Side-chain swaps in a nanobody against a Flavobacterium DUF6150 family protein

Target, a DUF6150 family protein from Flavobacterium: MKKILFTTCFLISFCGYSQEYHIDNTNINSFKVYEVNAPEQADVFVFFVKNKGQINKKYCWFIGKRTATSSPIRYVYFPQQADLKIYRVKIKEQAGYKKGG

Starting binder, a nanobody of 126 residues: QVQLVESGGGLVQAGGSLRLSCAASGRGYGIIAMGWYRQAPGKQRELVAAIDGDGTTGYGDFVKGRFTISRGNAKNTVYLQMNSLSVEDTAVYYCAAWAEEIPDGDYGKISLKKYWGQGTQVTVSS

Folding the sequences together gives this model.
């Protein structure tokens, strides 16, 4: 199956349809991420939260056990295989920042 | 705790071939890729080849099609077939593995950790 994020993005929650993830290294359709060490290499900044109740905006990600609302994600070794290159931040207000102007 | 054991190194004449093997053991769960680095005396360790769980491979530019990385039937085994060897390939070759670490069971602290083998010497004589 294609990416979990569905193409219809007109709903208020469509960007939030998967800020909740579970690790699934066996699913070919898992959302593939590569974590960069330098912010200029990232597509977007991501803040990791400790439970799904703390998700309050796009790119505040919770990774936990599989649930009915979680989407499969996995880390990849090759950056060019990633659907998204992320930079992990320690300040929630920085979630969603991107390199460039 | 991933333990990597290399084998297959040795002395070979220029133009010859060698096949390196590496097996991961211990608690090798969460390994997402394996590969090979090499280090010649006085030089920095450099990537030779890597292969991920999907079978995608990548090579250092100096390889130029001479080496091939592959996985064994056991998923935690990797091979490096090295052909057309030259003196410049003389180095210690290290197996590497990239594994997911989830400290204290907290998925929000997930990271990738690289593990190294002890290395196997490859010496190419002219």
């Amino acid at each position: 199956m294609k990416k979990i994020l569905f193409t219809t993005c007109f709903l208020i929650s469509f960007c939030g349809y998967s800020q909740e993830y579970h690790i699934d290294n066996t699913n070919i359709n898992s959302f593939k991420v590569y974590e960069v060490n330098a912010p200029e290499q990232a597509d977007v900044f991501v803040f990791f939260v400790k439970n799904k109740g703390q998700i309050n905006k796009k790119y505040c990600w919770f990774i936990g056990k599989r649930t009915a609302t979680s989407s499969p994600i996995r880390y990849v070794y090759f950056p060019q295989q990633a659907d998204l290159k992320i930079y992990r931040v320690k300040i929630k207000e920085q979630a969603g920042y991107k390199k460039g102007g | 705790q991933v333990q990597l054991v290399e084998s297959g190194g040795g002395l070979v004449q220029a133009g010859g071939s060698l096949r390196l093997s590496c097996a991961a053991s211990g608690r090798g769960y969460g390994i997402i890729a394996m590969g090979w680095y090499r280090q010649a005396p006085g030089k920095q360790r450099e990537l030779v080849a890597a292969i991920d769980g999907d079978g995608t491979t990548g090579y250092g530019d100096f390889v130029k099609g001479r080496f091939t990385i592959s996985r064994g039937n056991a998923k935690n085994t990797v091979y490096l077939q090295m052909n057309s060897l030259s003196v410049e390939d003389t180095a210690v070759y290290y197996c590497a593995a990239w594994a997911e670490e989830i400290p204290d069971g907290d998925y929000g602290k997930i990271s990738l950790k690289k593990y190294w083998g002890q290395g196997t010497q490859v010496t190419v004589s002219s």

The site on the target includes strand residues R74 and Y75, loop residues V76, Y77 and F78, and helical Q81. It extends to I23, F48 and R88 in strands, and N25, K50, I63 and G64 in loops. The binder meets it with three loops, CDR1, CDR2 and CDR3. Numbering is sequential along each chain and follows no antibody scheme. All structures and outcomes here are computed predictions, untested by experiment.

1. Problem: Binder G108, in CDR3, makes a backbone hydrogen bond to target R88. What does G108->S do to complex formation, compared with the starting design? Solution: Formation is predicted to be favoured. Serine keeps the hydrogen bond and also rests against target K50, so its small side chain probably adds contact without disturbing the backbone. The swap is carried forward.

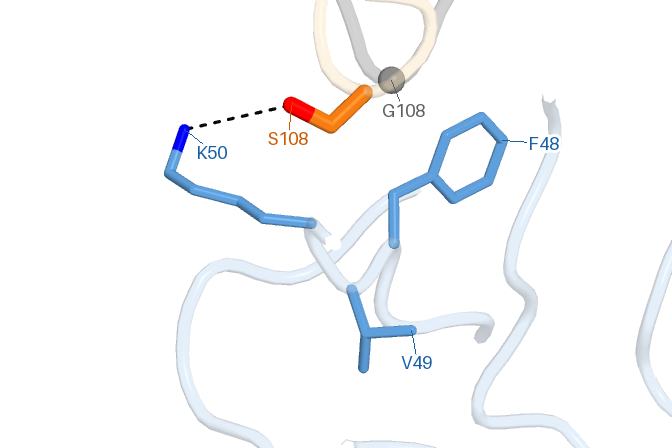
G108->S beside target F48, V49 and K50, with the old residue in gray, the new one in orange and the target's residues in blue. The close-ups each come from a single predicted structure, whose polar contacts are dashed; the text goes by what most predictions agree on, which may be fewer bonds.

2. Problem: In CDR3, binder D106 grazes target K50, while binder I110 lies against target I23, F48 and Y75 and makes a backbone hydrogen bond to R88. Against the best design so far, is D106->F + I110->N enhancing, neutral or detrimental to affinity? Solution: Strongly detrimental, by prediction. No reliable bound arrangement emerges. A polar amide plausibly suits isoleucine's hydrophobic surroundings poorly, though the two swaps cannot be judged separately. Neither is kept.

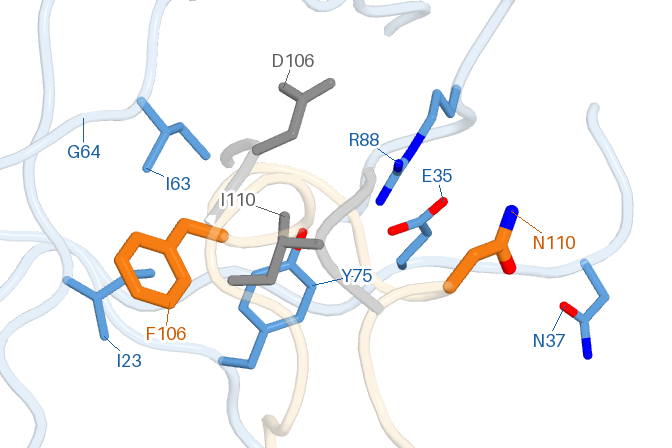
D106->F + I110->N laid onto the earlier design's pose, with target I23, I63, Y75 and R88 among the residues drawn.

3. Problem: Binder L112, in CDR3, leans on the ring of target Y75. Is complex formation favoured or disfavoured by L112->G? Solution: Heavily disfavoured in the model, which cannot place the mutant with confidence. Glycine removes a hydrophobic side chain and frees the backbone, which together may unsettle this end of the loop. Leucine stays.

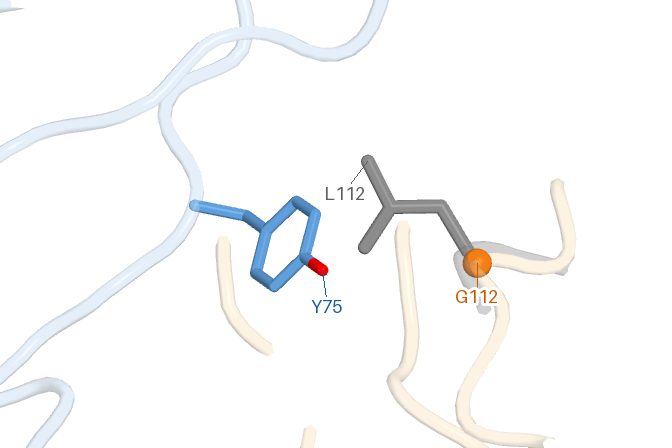
L112->G next to target Y75.

4. Problem: Binder Y107, in CDR3, covers target I23, I63 and G64. What outcome would you expect from Y107->N? Solution: Complex formation is predicted to be strongly disfavoured, and the swap is dropped. The mutant has no dependable pose to inspect. Asparagine may be costly to shield from water beside two isoleucines, but one replacement cannot separate the effect of adding an amide from that of removing a ring.

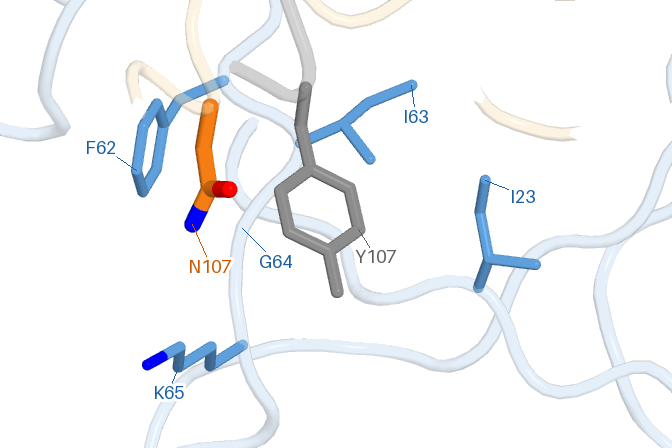
Y107->N with target I23, F62, I63, G64 and K65.

5. Problem: Binder E100, in CDR3, hydrogen-bonds to target N25. How would you classify the effect of E100->L on affinity: enhancing, neutral or detrimental? Solution: Enhancing, as computed. Leucine gives up that bond and settles against target I23 and Y75, while binder L112 loses its contact with that tyrosine. A nonpolar side chain probably suits these neighbours better than a carboxylate, which prefers to stay hydrated. This mutant becomes the best design so far.

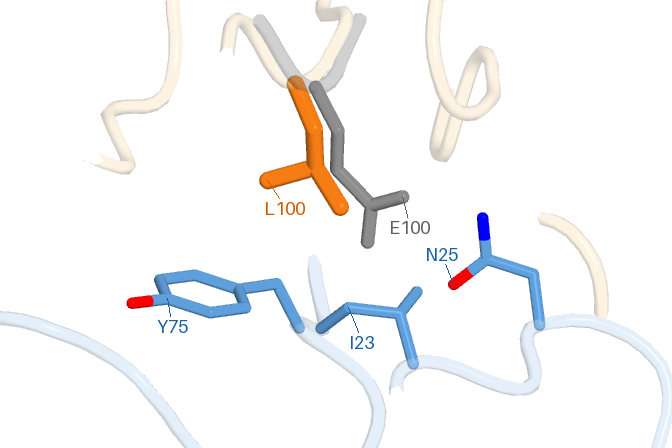
E100->L among target I23, N25 and Y75.

6. Problem: Binder G58, in CDR2, scarcely reaches target F78, and binder W98, in CDR3, rests on target Y77. Does G58->V + W98->T favour or disfavour the complex? Solution: It is predicted to favour it. Valine now presses on target F78, and threonine still meets Y77. Elsewhere, binder I32 gains contact with target Y77, binder T56 hydrogen-bonds to target Q81, and binder L112 returns to target Y75, although binder L100 leaves target I23. Filling one gap while trimming bulk nearby may seat the loops better, but neither swap can be credited alone. Both are carried forward.

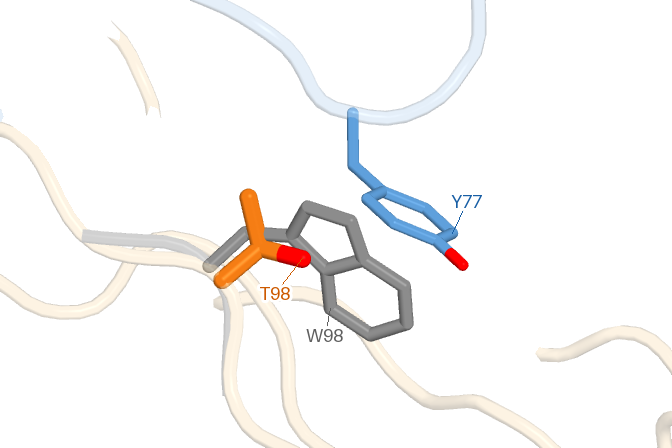
The W98->T swap beside target Y77.

7. Problem: Binder A33, in CDR1, sits against target Y77. What happens to complex formation with A33->W? Solution: It is predicted to be far less favourable. Tryptophan reaches both Y77 and F78 of the target, but binder D52 and T56 lose contact with target F78, and the hydrogen bond from binder T56 to target Q81 disappears. The large ring seems to wedge CDR2 away, so alanine is retained.

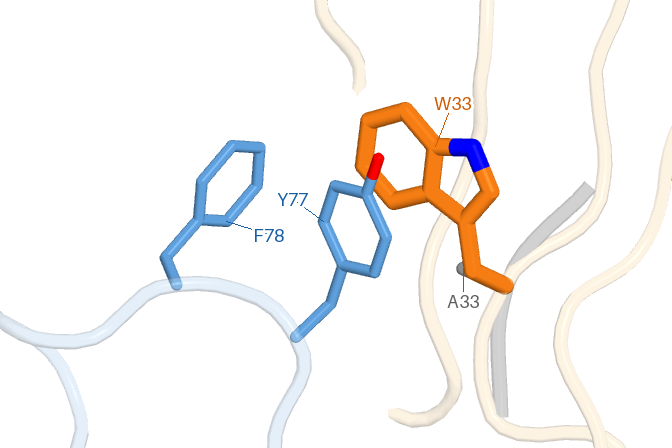
A33->W with target Y77 and F78.

8. Problem: Binder D106 only brushes target K50, whereas binder I110 touches target I23, F48 and Y75 and bonds through the backbone to R88. Is D106->W + I110->T enhancing, neutral or detrimental? Solution: Very detrimental to predicted affinity. Tryptophan lies along target K50, and threonine keeps target Y75 and the backbone bond but loses I23 and F48. That lost hydrophobic packing is a likely cause, though the tryptophan may contribute. The pair is discarded.

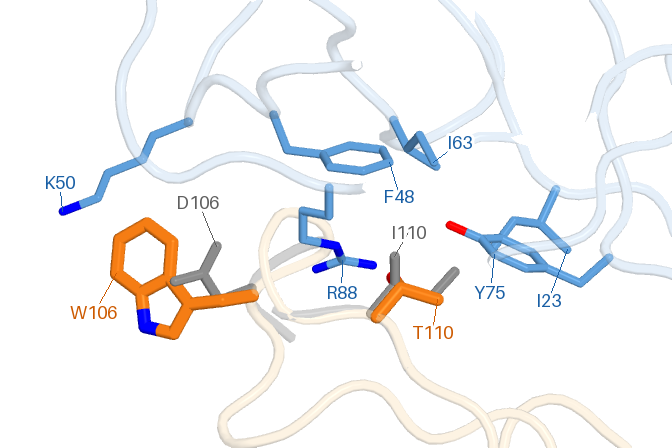
D106->W + I110->T with target I23, F48, K50, I63, Y75 and R88.

9. Problem: In the best design so far, binder L100 contacts target Y75. Is the complex favoured or disfavoured by L100->F? Solution: Strongly disfavoured, according to the prediction. Phenylalanine touches target I23 instead. Binder I110 also loses target Y75, and a backbone hydrogen bond between binder Y29 and target N25 goes. A broad, rigid ring apparently fits here less well than a branched chain, although both are hydrophobic. Leucine remains.

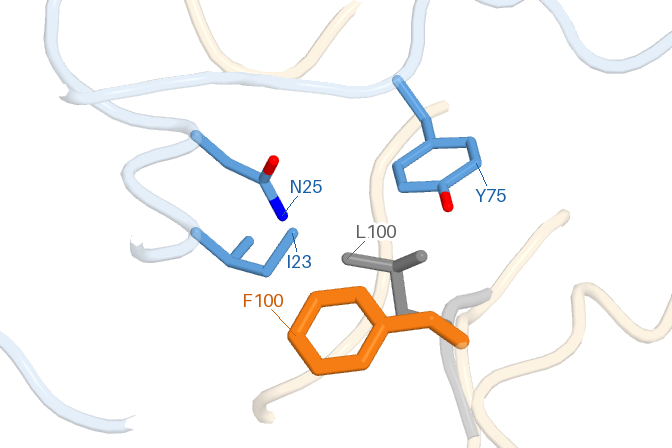
L100->F near target I23, N25 and Y75.

10. Problem: Binder D52, in CDR2, lies against target F78. How should D52->Y affect complex formation? Solution: Formation is predicted to be sharply disfavoured, with no trustworthy placement of the binder. Two aromatic rings can pack well together, but they need room, and the space occupied by a short aspartate may be too tight. The swap is set aside.

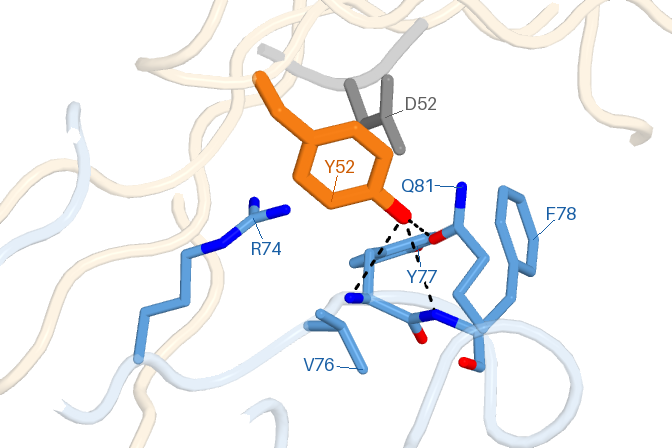
D52->Y with target R74, V76, Y77, F78 and Q81.

11. Problem: Binder D52 and L100 meet target F78 and Y75, respectively. Would you class D52->F + L100->F as enhancing, neutral or detrimental? Solution: Severely detrimental to modelled affinity. The bound position is too uncertain to read contacts from. L100->F is already damaging alone, so this mutant says little about phenylalanine at binder position 52, though crowding there is plausible. Neither swap is adopted.

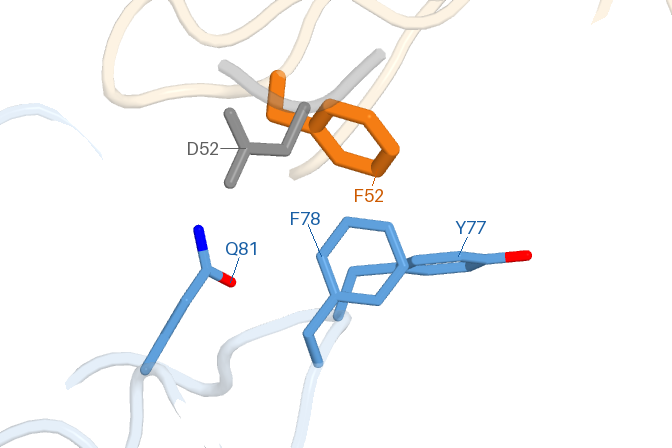
The D52->F swap beside target Y77, F78 and Q81.

12. Problem: Binder L100 offers target Y75 an aliphatic surface. Does L100->H favour or disfavour complex formation? Solution: Formation is disfavoured in the model, though less than with phenylalanine. Histidine touches both I23 and Y75 of the target, yet binder Y29 again loses its backbone bond to target N25. Both rings cost this bond, which suggests that their shape disturbs neighbouring CDR1. Leucine is kept.

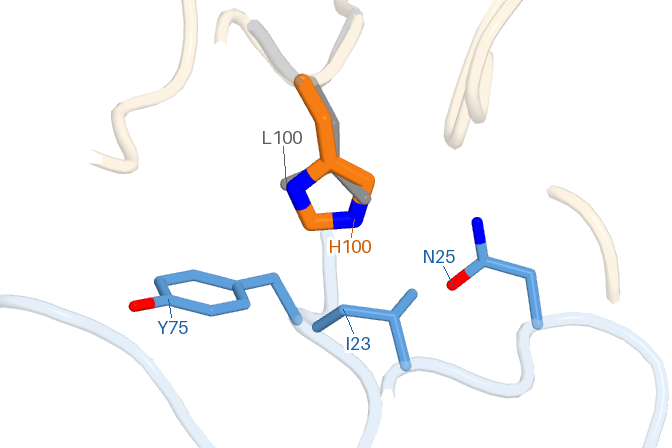
L100->H among target I23, N25 and Y75.

13. Problem: Binder Y29, in CDR1, makes that backbone bond to target N25, and binder Y107 spans target I23, I63 and G64. What do you predict for Y29->N + Y107->L? Solution: Complex formation is expected to be greatly disfavoured. Asparagine makes no lasting contact with the target, while leucine keeps target I63 and G64 but misses I23. A side-chain swap can evidently cost a backbone bond, perhaps by shifting the loop. Either swap could account for the decline, and both are dropped.

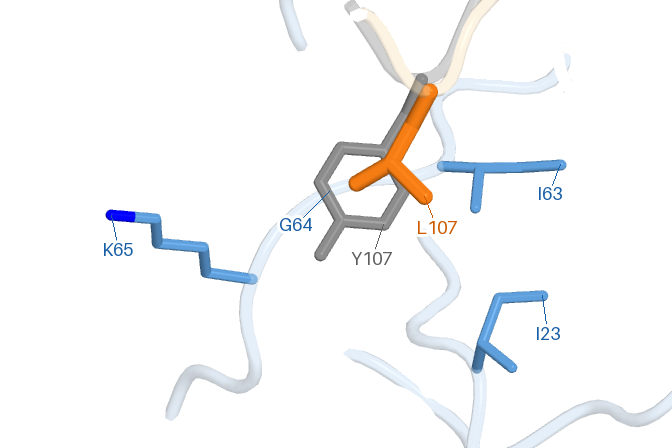
The Y107->L swap with target I23, I63, G64 and K65.

14. Problem: Binder S111, in CDR3, makes only glancing contact with target R88. Is S111->K enhancing, neutral or detrimental to affinity? Solution: Neutral, as predicted. Lysine likewise just skims the arginine. Its charge probably stays in solvent, where it neither helps nor repels much. With no clear gain, serine stays.

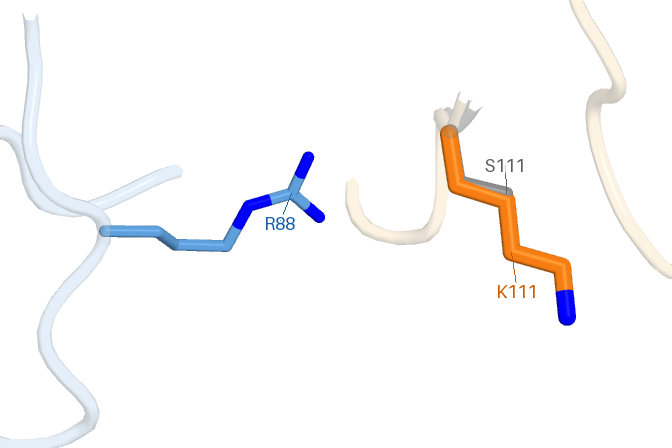
S111->K next to target R88.

15. Problem: Binder D52 sets a short, charged side chain against target F78. Is the complex favoured or disfavoured by D52->W? Solution: Strongly disfavoured in the computation, which yields no convincing pose. Every mutant with an aromatic residue here fares badly, pointing to limited room or to a role for aspartate in shaping CDR2. Aspartate is retained.

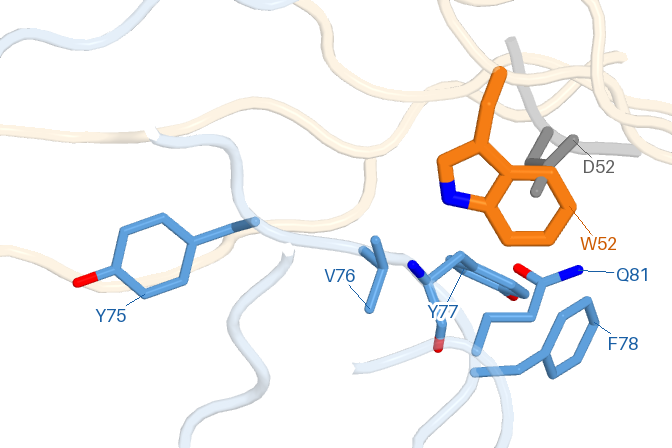
D52->W with target Y75, V76, Y77, F78 and Q81.

16. Problem: Binder T57, in CDR2, hardly meets target F78, while binder Y107 rests on target I23, I63 and G64. What does T57->V + Y107->G do to complex formation? Solution: It is predicted to leave formation about unchanged. Valine remains at the fringe of target F78, and glycine only grazes target F48 and I63. However, binder L100 gains target I23 and binder I110 gains target I63. These neighbours may make up for the missing ring in a way that asparagine or leucine does not allow, or the valine may offset a loss. The pair is not carried forward.

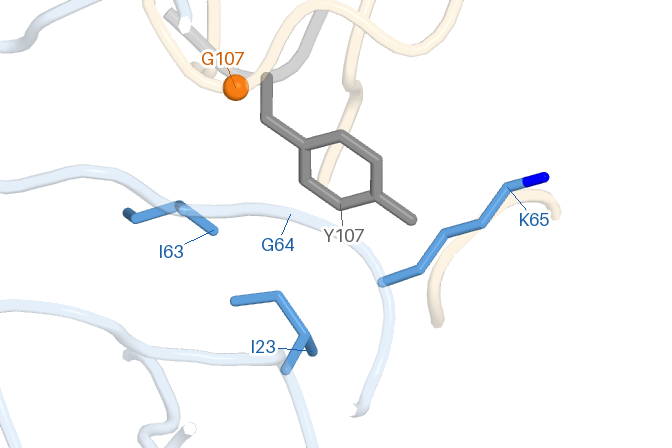
The Y107->G swap with target I23, I63, G64 and K65.

17. Problem: Binder T98 touches target Y77, and binder I110 sits among target I23, F48 and Y75 with its backbone bond to R88. Is T98->L + I110->F enhancing, neutral or detrimental? Solution: Highly detrimental to predicted affinity. Leucine keeps target Y77. Phenylalanine keeps the bond and contacts target F48, I63, Y75 and R88, leaving target I23 to binder L100. Meanwhile, binder I32 loses target V76 and Y77, and binder S108 loses its backbone bond to target R88. Extra bulk at either position may push other contacts apart. Neither swap is kept.

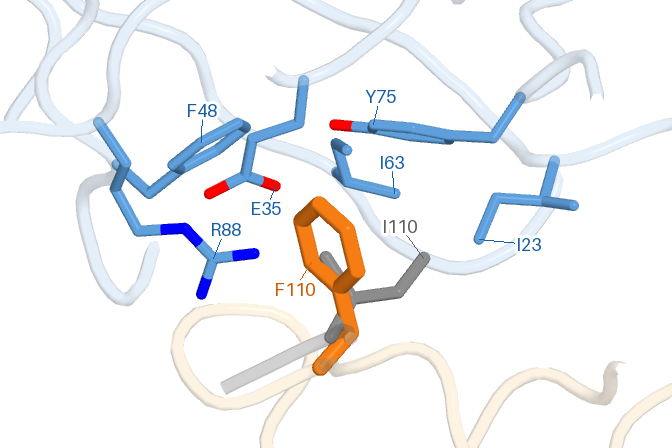
The I110->F swap with target I23, E35, F48, I63, Y75 and R88.

The best design overall is mutant 6, which carries G58->V + W98->T + E100->L + G108->S and is predicted to be far better than the start.

Its sequence: QVQLVESGGGLVQAGGSLRLSCAASGRGYGIIAMGWYRQAPGKQRELVAAIDGDGTTVYGDFVKGRFTISRGNAKNTVYLQMNSLSVEDTAVYYCAATALEIPDGDYSKISLKKYWGQGTQVTVSS

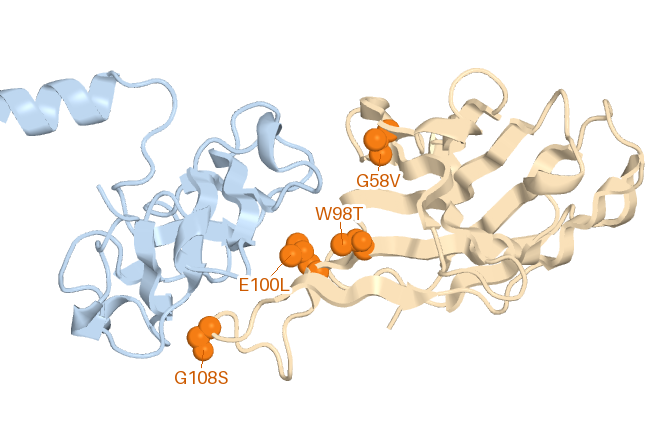
The whole final complex, with the target in pale blue, the binder in pale orange and the side chains that differ from the start as orange spheres.

The predictions favour a binder that surrounds target Y77 and F78 with compact side chains: alanine at binder position 33, aspartate at 52, threonine at 56, and valine at 58 together with threonine at 98. Around target I23, F48 and Y75 they favour branched aliphatic residues, namely binder L100, I110 and L112. Polar links complete the modelled interface, with backbone bonds from binder S108 and I110 to target R88 and from binder Y29 to target N25, a hydrogen bond from binder T56 to target Q81, and a salt bridge from binder D54 to target R74.

On the binder, serine is preferred to glycine at 108, and 111 tolerates lysine. Tyrosine serves at 107, where glycine does about as well when paired with valine at 57. The predictions argue against tryptophan at 33, aromatic rings at 52 or 100, asparagine at 107 and glycine at 112. Judging only from paired swaps, they also discourage polar or bulkier residues at 110. A larger side chain can touch more of this target and still fare worse when its neighbours lose their contacts.